# Nanobody mutations at the interface with a ChrR-like cupin

The target is a ChrR-like cupin domain-containing protein from Bacillales.

Target sequence: MKQQHFISKIGDRQWKKGVFHNSEYQPLWKERTEKSRTEAFIVKLNPGGFIPVHNHPGREYAYVLEGRMLAGGEPMEQGDFLTAGPGELHDIRTDTGVIFFIVIEEPIEIVEDSDD

Starting nanobody, numbered sequentially along the chain: DVQLVESGGGLVQPGGSLRLSCAASGFTDSTNATGWFRQAPGKEREFIGAIFLNQGVIYYAISERGRFTISRDNSKNTLYLQMNSLRPEDTAVYYCAASEEADLKIFRPENMNYWGQGTLVTVSS

Predicted structure:
Amino acid sequence: MKQQHFISKIGDRQWKKGVFHNSEYQPLWKERTEKSRTEAFIVKLNPGGFIPVHNHPGREYAYVLEGRMLAGGEPMEQGDFLTAGPGELHDIRTDTGVIFFIVIEEPIEIVEDSDD
Amino acid sequence: DVQLVESGGGLVQPGGSLRLSCAASGFTDSTNATGWFRQAPGKEREFIGAIFLNQGVIYYAISERGRFTISRDNSKNTLYLQMNSLRPEDTAVYYCAASEEADLKIFRPENMNYWGQGTLVTVSS
Repeated sequence: MKQQHFISKIGDRQWKKGVFHNSEYQPLWKERTEKSRTEAFIVKLNPGGFIPVHNHPGREYAYVLEGRMLAGGEPMEQGDFLTAGPGELHDIRTDTGVIFFIVIEEPIEIVEDSDD
Repeated sequence: DVQLVESGGGLVQPGGSLRLSCAASGFTDSTNATGWFRQAPGKEREFIGAIFLNQGVIYYAISERGRFTISRDNSKNTLYLQMNSLRPEDTAVYYCAASEEADLKIFRPENMNYWGQGTLVTVSS
């Protein structure tokens, strides 16, 4: 069978509430084969948004579409790119809000952050 | 109806490895997370970790880092728990569970909507 490309149109997507503080996401793509667990998203962190320190068992690729954030304390603005892999831990914070595109090759791992 | 069936439990020597499987069926759009718990004799049911099905996040509630790994085969709707370097204190009934809540606070046993029957893991020399 021929494989077909996939197009996700912005008008067909809606923001969903994320698990992280002040987070929302839009799924773009999720691989459904045994060979790959690759997923792609648009993530929005509203002002004060926060993703706790996490590990990257597979490589992630992130590109800032709008706003700004700190990745492991290092600033990123619109047009900036980040990649992180196994053992390269960081958190993500934004004071004023950020929207970024992200591809992950494996789910990110958060180890017990039970601060309610 | 959501159904969860664990398998792969058994007797293993200390230092050994074991992979548990959870065959899931009947998940709906409201099924947001699936994960593993265990209950050792005389103890409360303890959260091990979970996958948020639509966000690419795995969360581990215990500090067994490097020993236990959770993964999922989306093509078969199967959740796995790989356990390495097993110790006698890992002896427990291991449960697969699923939740309709997306908040990390809900991974307490009382916040799970669905449970499997459990599979016994015994670590003994």

All structures and binding outcomes here are computed predictions, not measurements.

1. The first design changes valine 57 to isoleucine and isoleucine 58 to methionine in the nanobody's CDR2. Predicted binding is essentially unchanged, so the starting sequence remains the baseline. Ile57 lies against target Phe20, Ile108 and Ile110, as valine does. Met58 keeps the contact with target Pro107 and the backbone hydrogen bonds to Ile108 and Ile110, main-chain pairing that probably tolerates such a conservative swap.

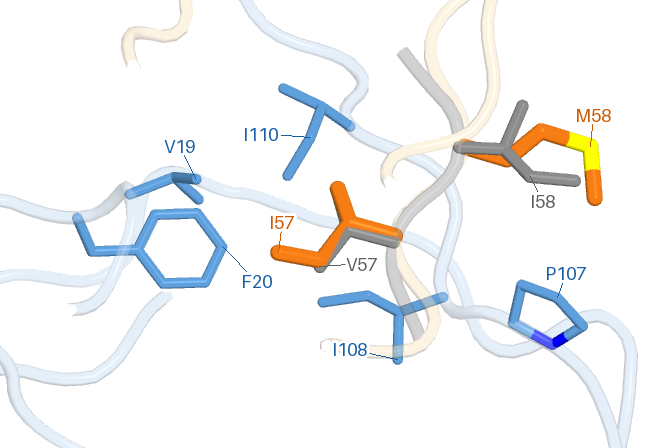
Valine 57 to isoleucine and isoleucine 58 to methionine, with old side chains in gray, new ones in orange, and target residues including Phe20, Pro107, Ile108 and Ile110 in blue. The close-ups each come from a single predicted structure, whose polar contacts are dashed; the text goes by what most predictions agree on, which may be fewer bonds.

2. Mutating glycine 56 to methionine in CDR2 makes computed binding go up. Glycine offers only a backbone hydrogen bond to target Ile108. Methionine keeps that bond and extends a side chain against target Glu39, Phe41, Ile104, Glu106 and Pro107. A long, flexible, nonpolar group plausibly suits this patch of hydrophobic residues and glutamate carbon chains. This design becomes the baseline.

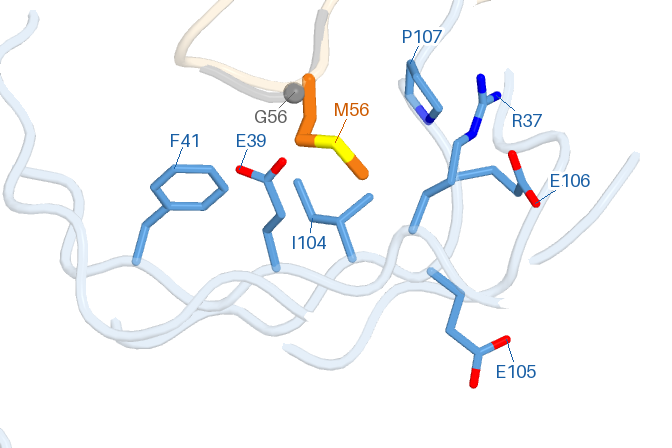
Glycine 56 to methionine, with target Glu39, Phe41, Ile104, Glu106 and Pro107.

3. Glutamine 55 to valine is paired with valine 57 to methionine, both in CDR2. Predicted affinity is lower, and neither is kept. Val55 still touches target Val19 and Tyr25, but loses Gly18 and cannot make glutamine's hydrogen bond to the Val19 backbone. Met57 adds target Val19 to that position's contacts. The missing hydrogen bond is a reasonable suspect, though the two mutations cannot be separated here.

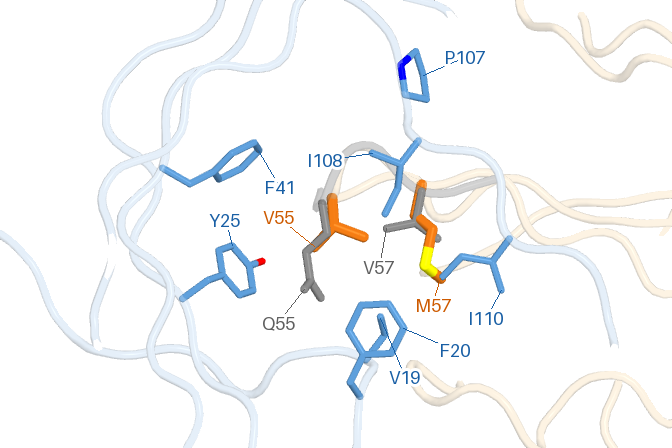
Glutamine 55 to valine and valine 57 to methionine, near target Val19, Phe20, Tyr25 and Ile108.

4. This design combines valine 57 to isoleucine in CDR2 with alanine 102 to asparagine in CDR3. Predicted affinity is much higher, and both join the baseline. Ala102 only grazes target Gly18 and Val19, whereas Asn102 hydrogen-bonds to the backbone of Lys17 in the same loop. Ile57 keeps target Phe20 and Ile108 but loses Ile110, and binder Asn54 gains a hydrogen bond to target Lys30. Since Ile57 was part of a neutral pair in design 1, the asparagine may matter more, but neither mutation is tested alone.

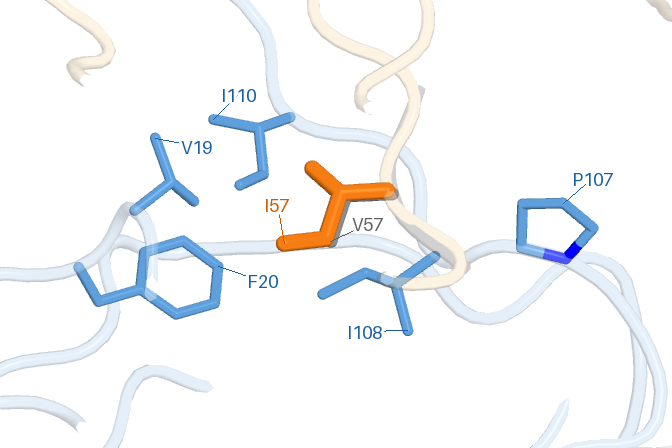
Valine 57 to isoleucine, with target Val19, Phe20, Ile108 and Ile110.

5. Asparagine 54 to tyrosine in CDR2, together with aspartate 103 to asparagine in CDR3, is predicted to be neutral. Tyr54 gives up the hydrogen bond to target Lys30 and only brushes Tyr25 and Phe41, while residue 103 hardly reaches target Val19 in either form. New contacts from binder Gln55 to target Gly18 and binder Phe107 to target Glu112 may offset the loss. The baseline does not change.

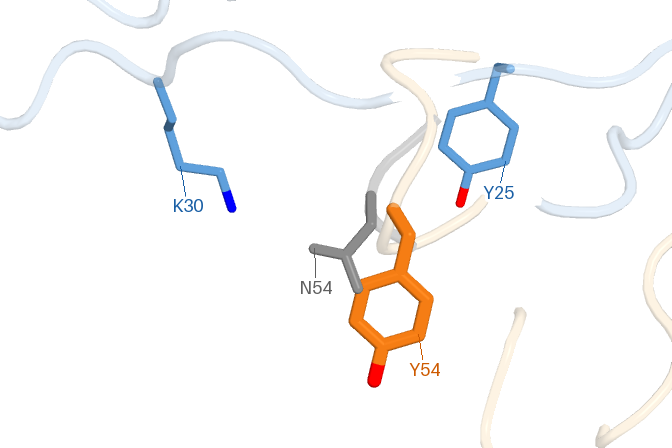
Asparagine 54 to tyrosine, beside target Tyr25 and Lys30.

6. With phenylalanine 107 to asparagine in CDR3, the nanobody is more likely to bind, by the model. The phenylalanine has no consistent partner on the target, while the asparagine hydrogen-bonds to target Glu112. An amide can donate a hydrogen bond to a carboxylate, which probably explains the gain, even though binder Leu104 loses contact with target Val19 and Phe20. Asn107 is carried forward.

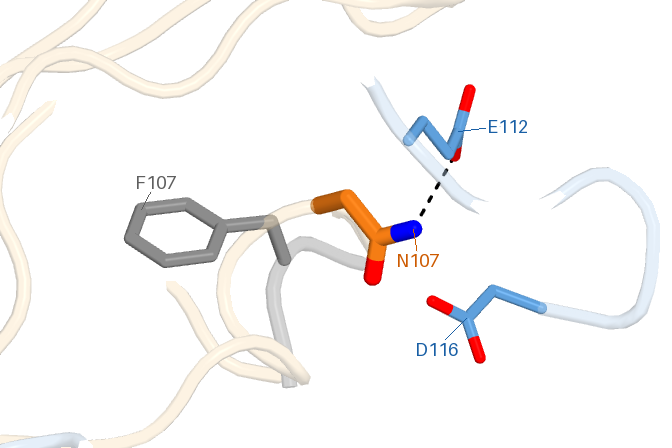
Phenylalanine 107 to asparagine, with target Glu112 and Asp116.

7. Changing methionine 56 to glycine restores the starting residue at this CDR2 position. Computed binding goes down, so Met56 stays. The packing against the target patch around Phe41 and Ile104 disappears, as does the backbone hydrogen bond to Ile108, leaving a faint touch on Pro107. Binder Ile58 also shifts its contact from target Pro107 to Glu109. As in design 2, filling this patch appears to matter.

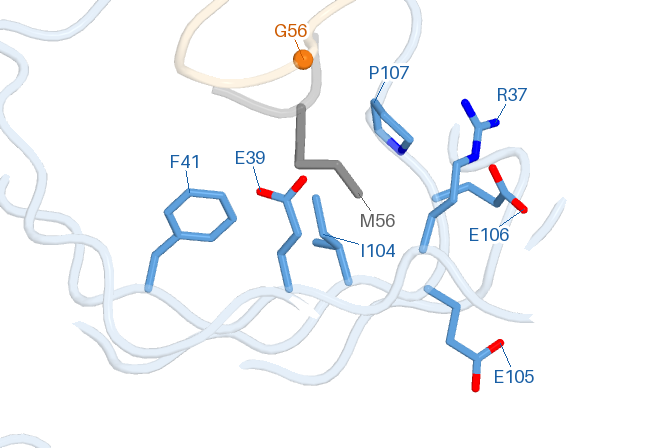
Methionine 56 to glycine, with target Glu39, Phe41, Ile104 and Pro107.

8. Tyrosine 59 to histidine, in CDR2, is predicted to be deleterious and is not kept. Tyrosine lies along target Ile110, Val111 and Glu112 and hydrogen-bonds to Asp116. Of these, the smaller histidine ring retains only Ile110. The binder's adjacent framework residue Tyr60 also loses its backbone hydrogen bonds to target Ile110 and Glu112. Histidine seems too short to cover this stretch and reach the aspartate.

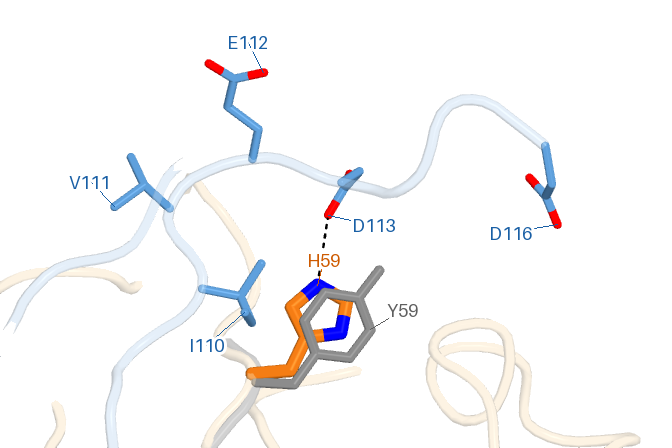
Tyrosine 59 to histidine, alongside target Ile110, Val111, Glu112, Asp113 and Asp116.

9. The same binder position is mutated from tyrosine 59 to asparagine. Predicted binding is reduced, and the baseline stands. Asn59 makes only marginal contact with target Ile110, the bond to Asp116 is gone, and binder Tyr60 again loses its backbone pairing. Binder Arg65 picks up a hydrogen bond to the target Ile110 backbone, but that apparently cannot make up for the tyrosine's surface and reach.

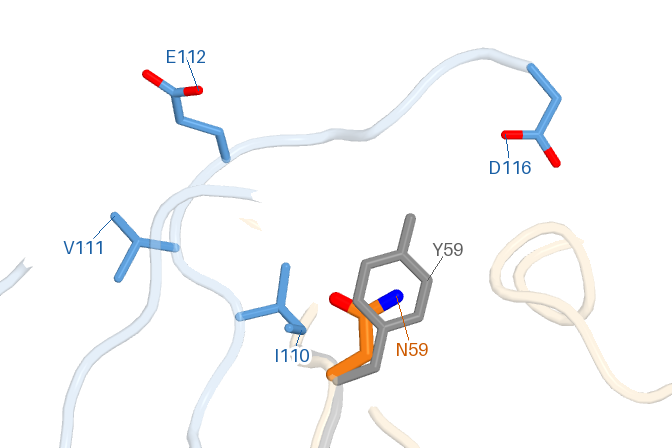
Tyrosine 59 to asparagine, with target Ile110, Val111, Glu112 and Asp116.

10. Here asparagine 54 to tyrosine is made alone in CDR2. Predicted affinity is about the same, and the baseline keeps Asn54. The hydrogen bond to target Lys30 is again exchanged for glancing contact with Tyr25 and Phe41, while binder Gln55 and Ile57 both gain contact with target Val19. Together with design 5, this suggests that the Lys30 bond is dispensable or easily compensated.

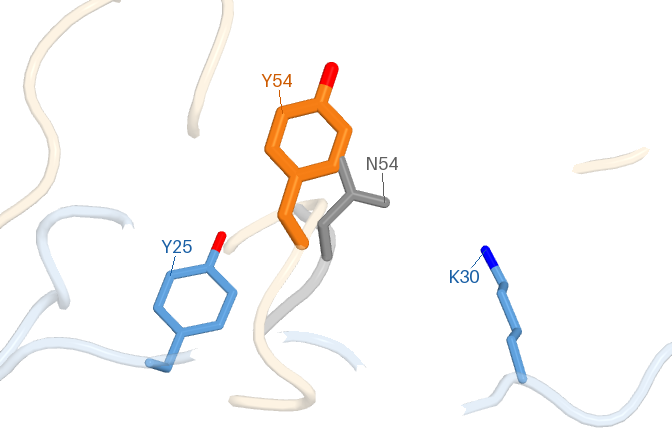
Asparagine 54 to tyrosine, shown with target Tyr25 and Lys30.

11. Mutating asparagine 102 to tryptophan in CDR3 leaves the nanobody less likely to bind, by the model. In the baseline, Asn102 hydrogen-bonds to the backbone of target Lys17 and Gly18. Tryptophan rests against Lys17 but makes neither bond. The loop's backbone appears better served by a small polar amide than by a bulky ring, and Asn102 is retained.

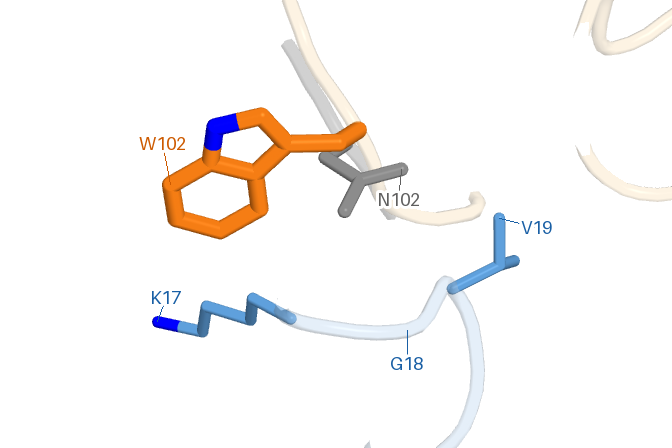
Asparagine 102 to tryptophan, next to target Lys17, Gly18 and Val19.

12. With methionine 56 to valine in CDR2, predicted affinity is lower, and the mutation is dropped. Valine preserves the backbone bond to target Ile108 and still touches Glu39, Phe41, Ile104 and Pro107, but no longer reaches Glu106. Binder Tyr59 also loses target Val111. Being hydrophobic is apparently not enough here, and a short, branched side chain probably fills the patch less completely than methionine.

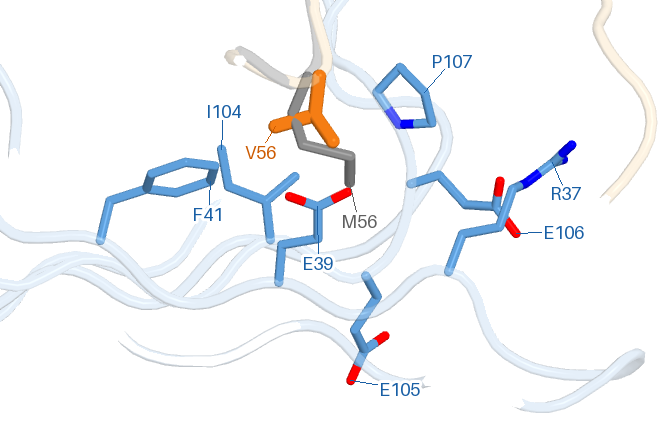
Methionine 56 to valine, with target Glu39, Phe41, Ile104, Glu106 and Pro107.

13. This design changes glutamine 55 to isoleucine in CDR2, and computed binding goes down. Isoleucine keeps the contact with target Tyr25 but has no polar group to bond to the Val19 backbone. Binder Ile57 and Leu104 gain contact with target Val19, yet the design still falls short. Valine loses the same bond in design 3, so the glutamine's amide probably matters. Gln55 stays.

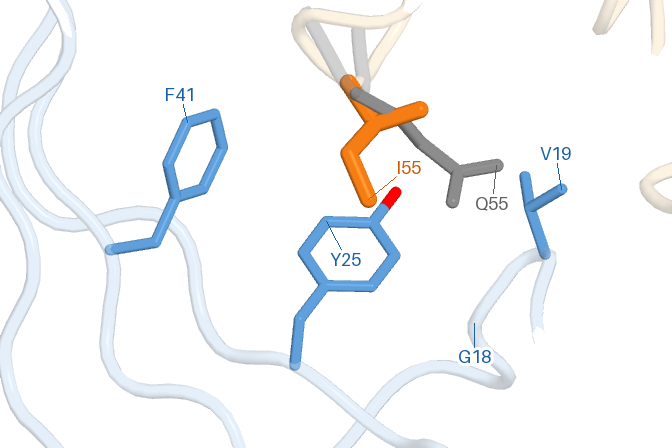
Glutamine 55 to isoleucine, near target Gly18, Val19, Tyr25 and Phe41.

14. Tyrosine 59 to glutamate in CDR2 comes with arginine 108 to serine in CDR3. The pair is predicted to be deleterious and is not adopted. Glu59 only skims target Ile110 and Glu112 and loses the bond to Asp116, and its negative charge may also sit poorly near these acidic residues. Binder residue 108 has no stable target contact in either form, so position 59 is the likelier cause, although this design does not isolate it.

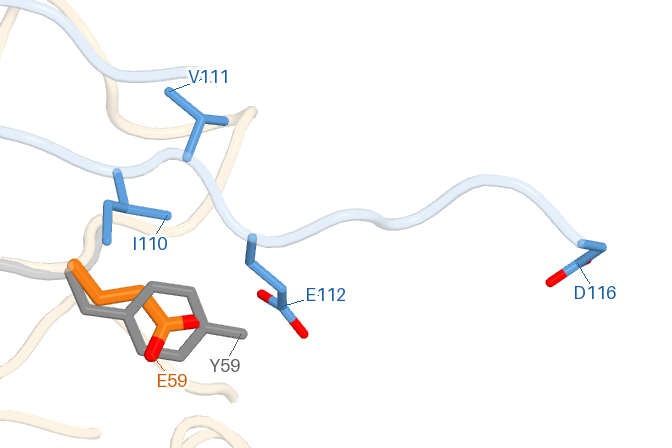
Tyrosine 59 to glutamate, with target Ile110, Val111, Glu112 and Asp116.

15. When tyrosine 59 to histidine is combined with arginine 108 to lysine in the binder, predicted binding is reduced. His59 again holds on to target Ile110 alone, and Lys108, like the arginine, finds no lasting partner on the target. The histidine is enough to lower predicted affinity in design 8, so it could account for this result as well. The baseline is unchanged.

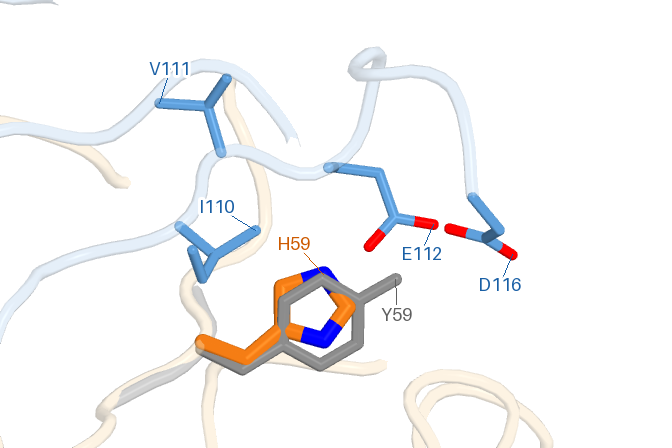
Tyrosine 59 to histidine, beside target Ile110, Val111, Glu112 and Asp116.

16. Isoleucine 57 to tyrosine and tyrosine 59 to phenylalanine are made together in CDR2. Computed binding goes down sharply, and neither is kept. Phe59 preserves the contacts with target Ile110, Val111 and Glu112 but lacks the hydroxyl that bonds to Asp116. Tyr57 adds target Val19 and Ile110 to its contacts, while binder Met56 loses target Phe41 and gains Arg37. The missing hydroxyl, a bulky ring disturbing Met56, or both could be responsible. Touching more residues does not guarantee a better prediction.

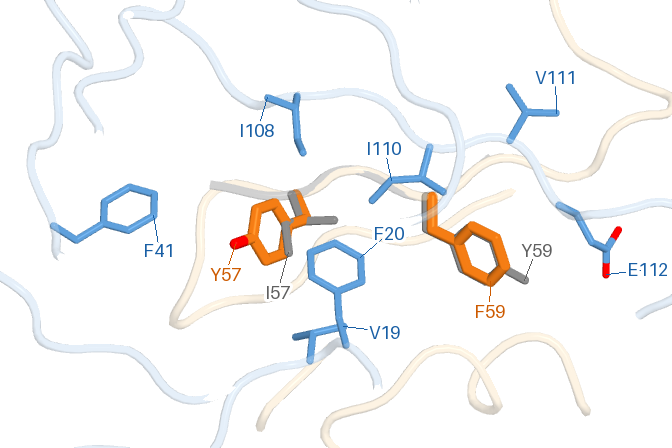
Isoleucine 57 to tyrosine and tyrosine 59 to phenylalanine, with target Val19, Phe20, Phe41, Ile110 and Glu112.

17. Asparagine 107 to tyrosine in CDR3 gives lower predicted affinity, so Asn107 remains. The hydrogen bond to target Glu112 is lost, the tyrosine settles on nothing in its place, and binder Tyr59 loses contact with target Val111. Phenylalanine also fails to engage from this position, which suggests that the short amide is better placed to meet the glutamate than a ring, even one carrying a hydroxyl.

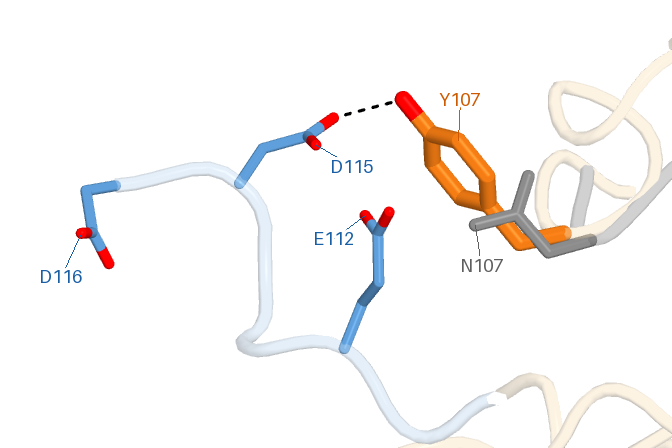
Asparagine 107 to tyrosine, with target Glu112, Asp115 and Asp116.

The best design overall is design 6, with much higher predicted affinity than the start and a confidently modelled interface. It carries glycine 56 to methionine, valine 57 to isoleucine, alanine 102 to asparagine and phenylalanine 107 to asparagine.

Final sequence: DVQLVESGGGLVQPGGSLRLSCAASGFTDSTNATGWFRQAPGKEREFIGAIFLNQMIIYYAISERGRFTISRDNSKNTLYLQMNSLRPEDTAVYYCAASEENDLKINRPENMNYWGQGTLVTVSS

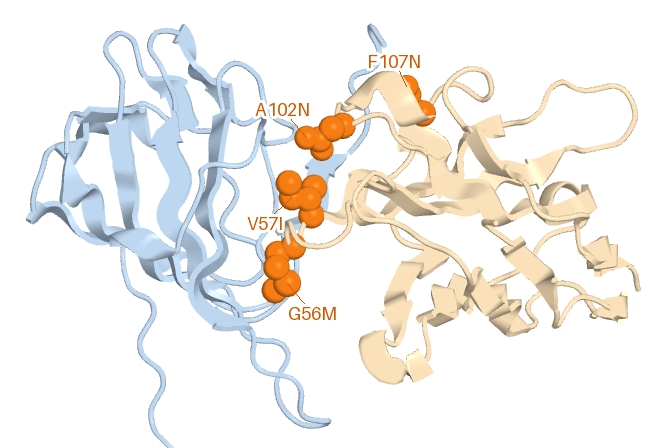
The whole final complex, with the target in pale blue, the nanobody in pale orange, and side chains that differ from the start as orange spheres.

Against this target, the predictions favor a binder whose CDR2 and adjoining framework pair with the target backbone from Ile108 to Glu112, through binder positions 56, 58 and 60. Along that segment they favor a long, flexible hydrophobic residue, methionine, at 56 to fill the patch around target Phe41 and Ile104. Position 57 suits a moderately sized aliphatic residue against target Phe20 and Ile108. At 59, tyrosine is preferred, with its ring along target Ile110 to Glu112 and its hydroxyl reaching Asp116.

Around this core, the predictions favor hydrogen-bonding amides on the binder: Gln55 for the target Val19 backbone, Asn102 for the target Lys17 and Gly18 backbone, and Asn107 for target Glu112. Binder position 54 accepts asparagine or tyrosine, and 58 appears to tolerate methionine. The substitutions to avoid, by these predictions, are glycine or valine at 56, branched hydrophobic residues at 55, smaller or acidic residues at 59, aromatic rings at 102 or 107, and the combination of Tyr57 with Phe59.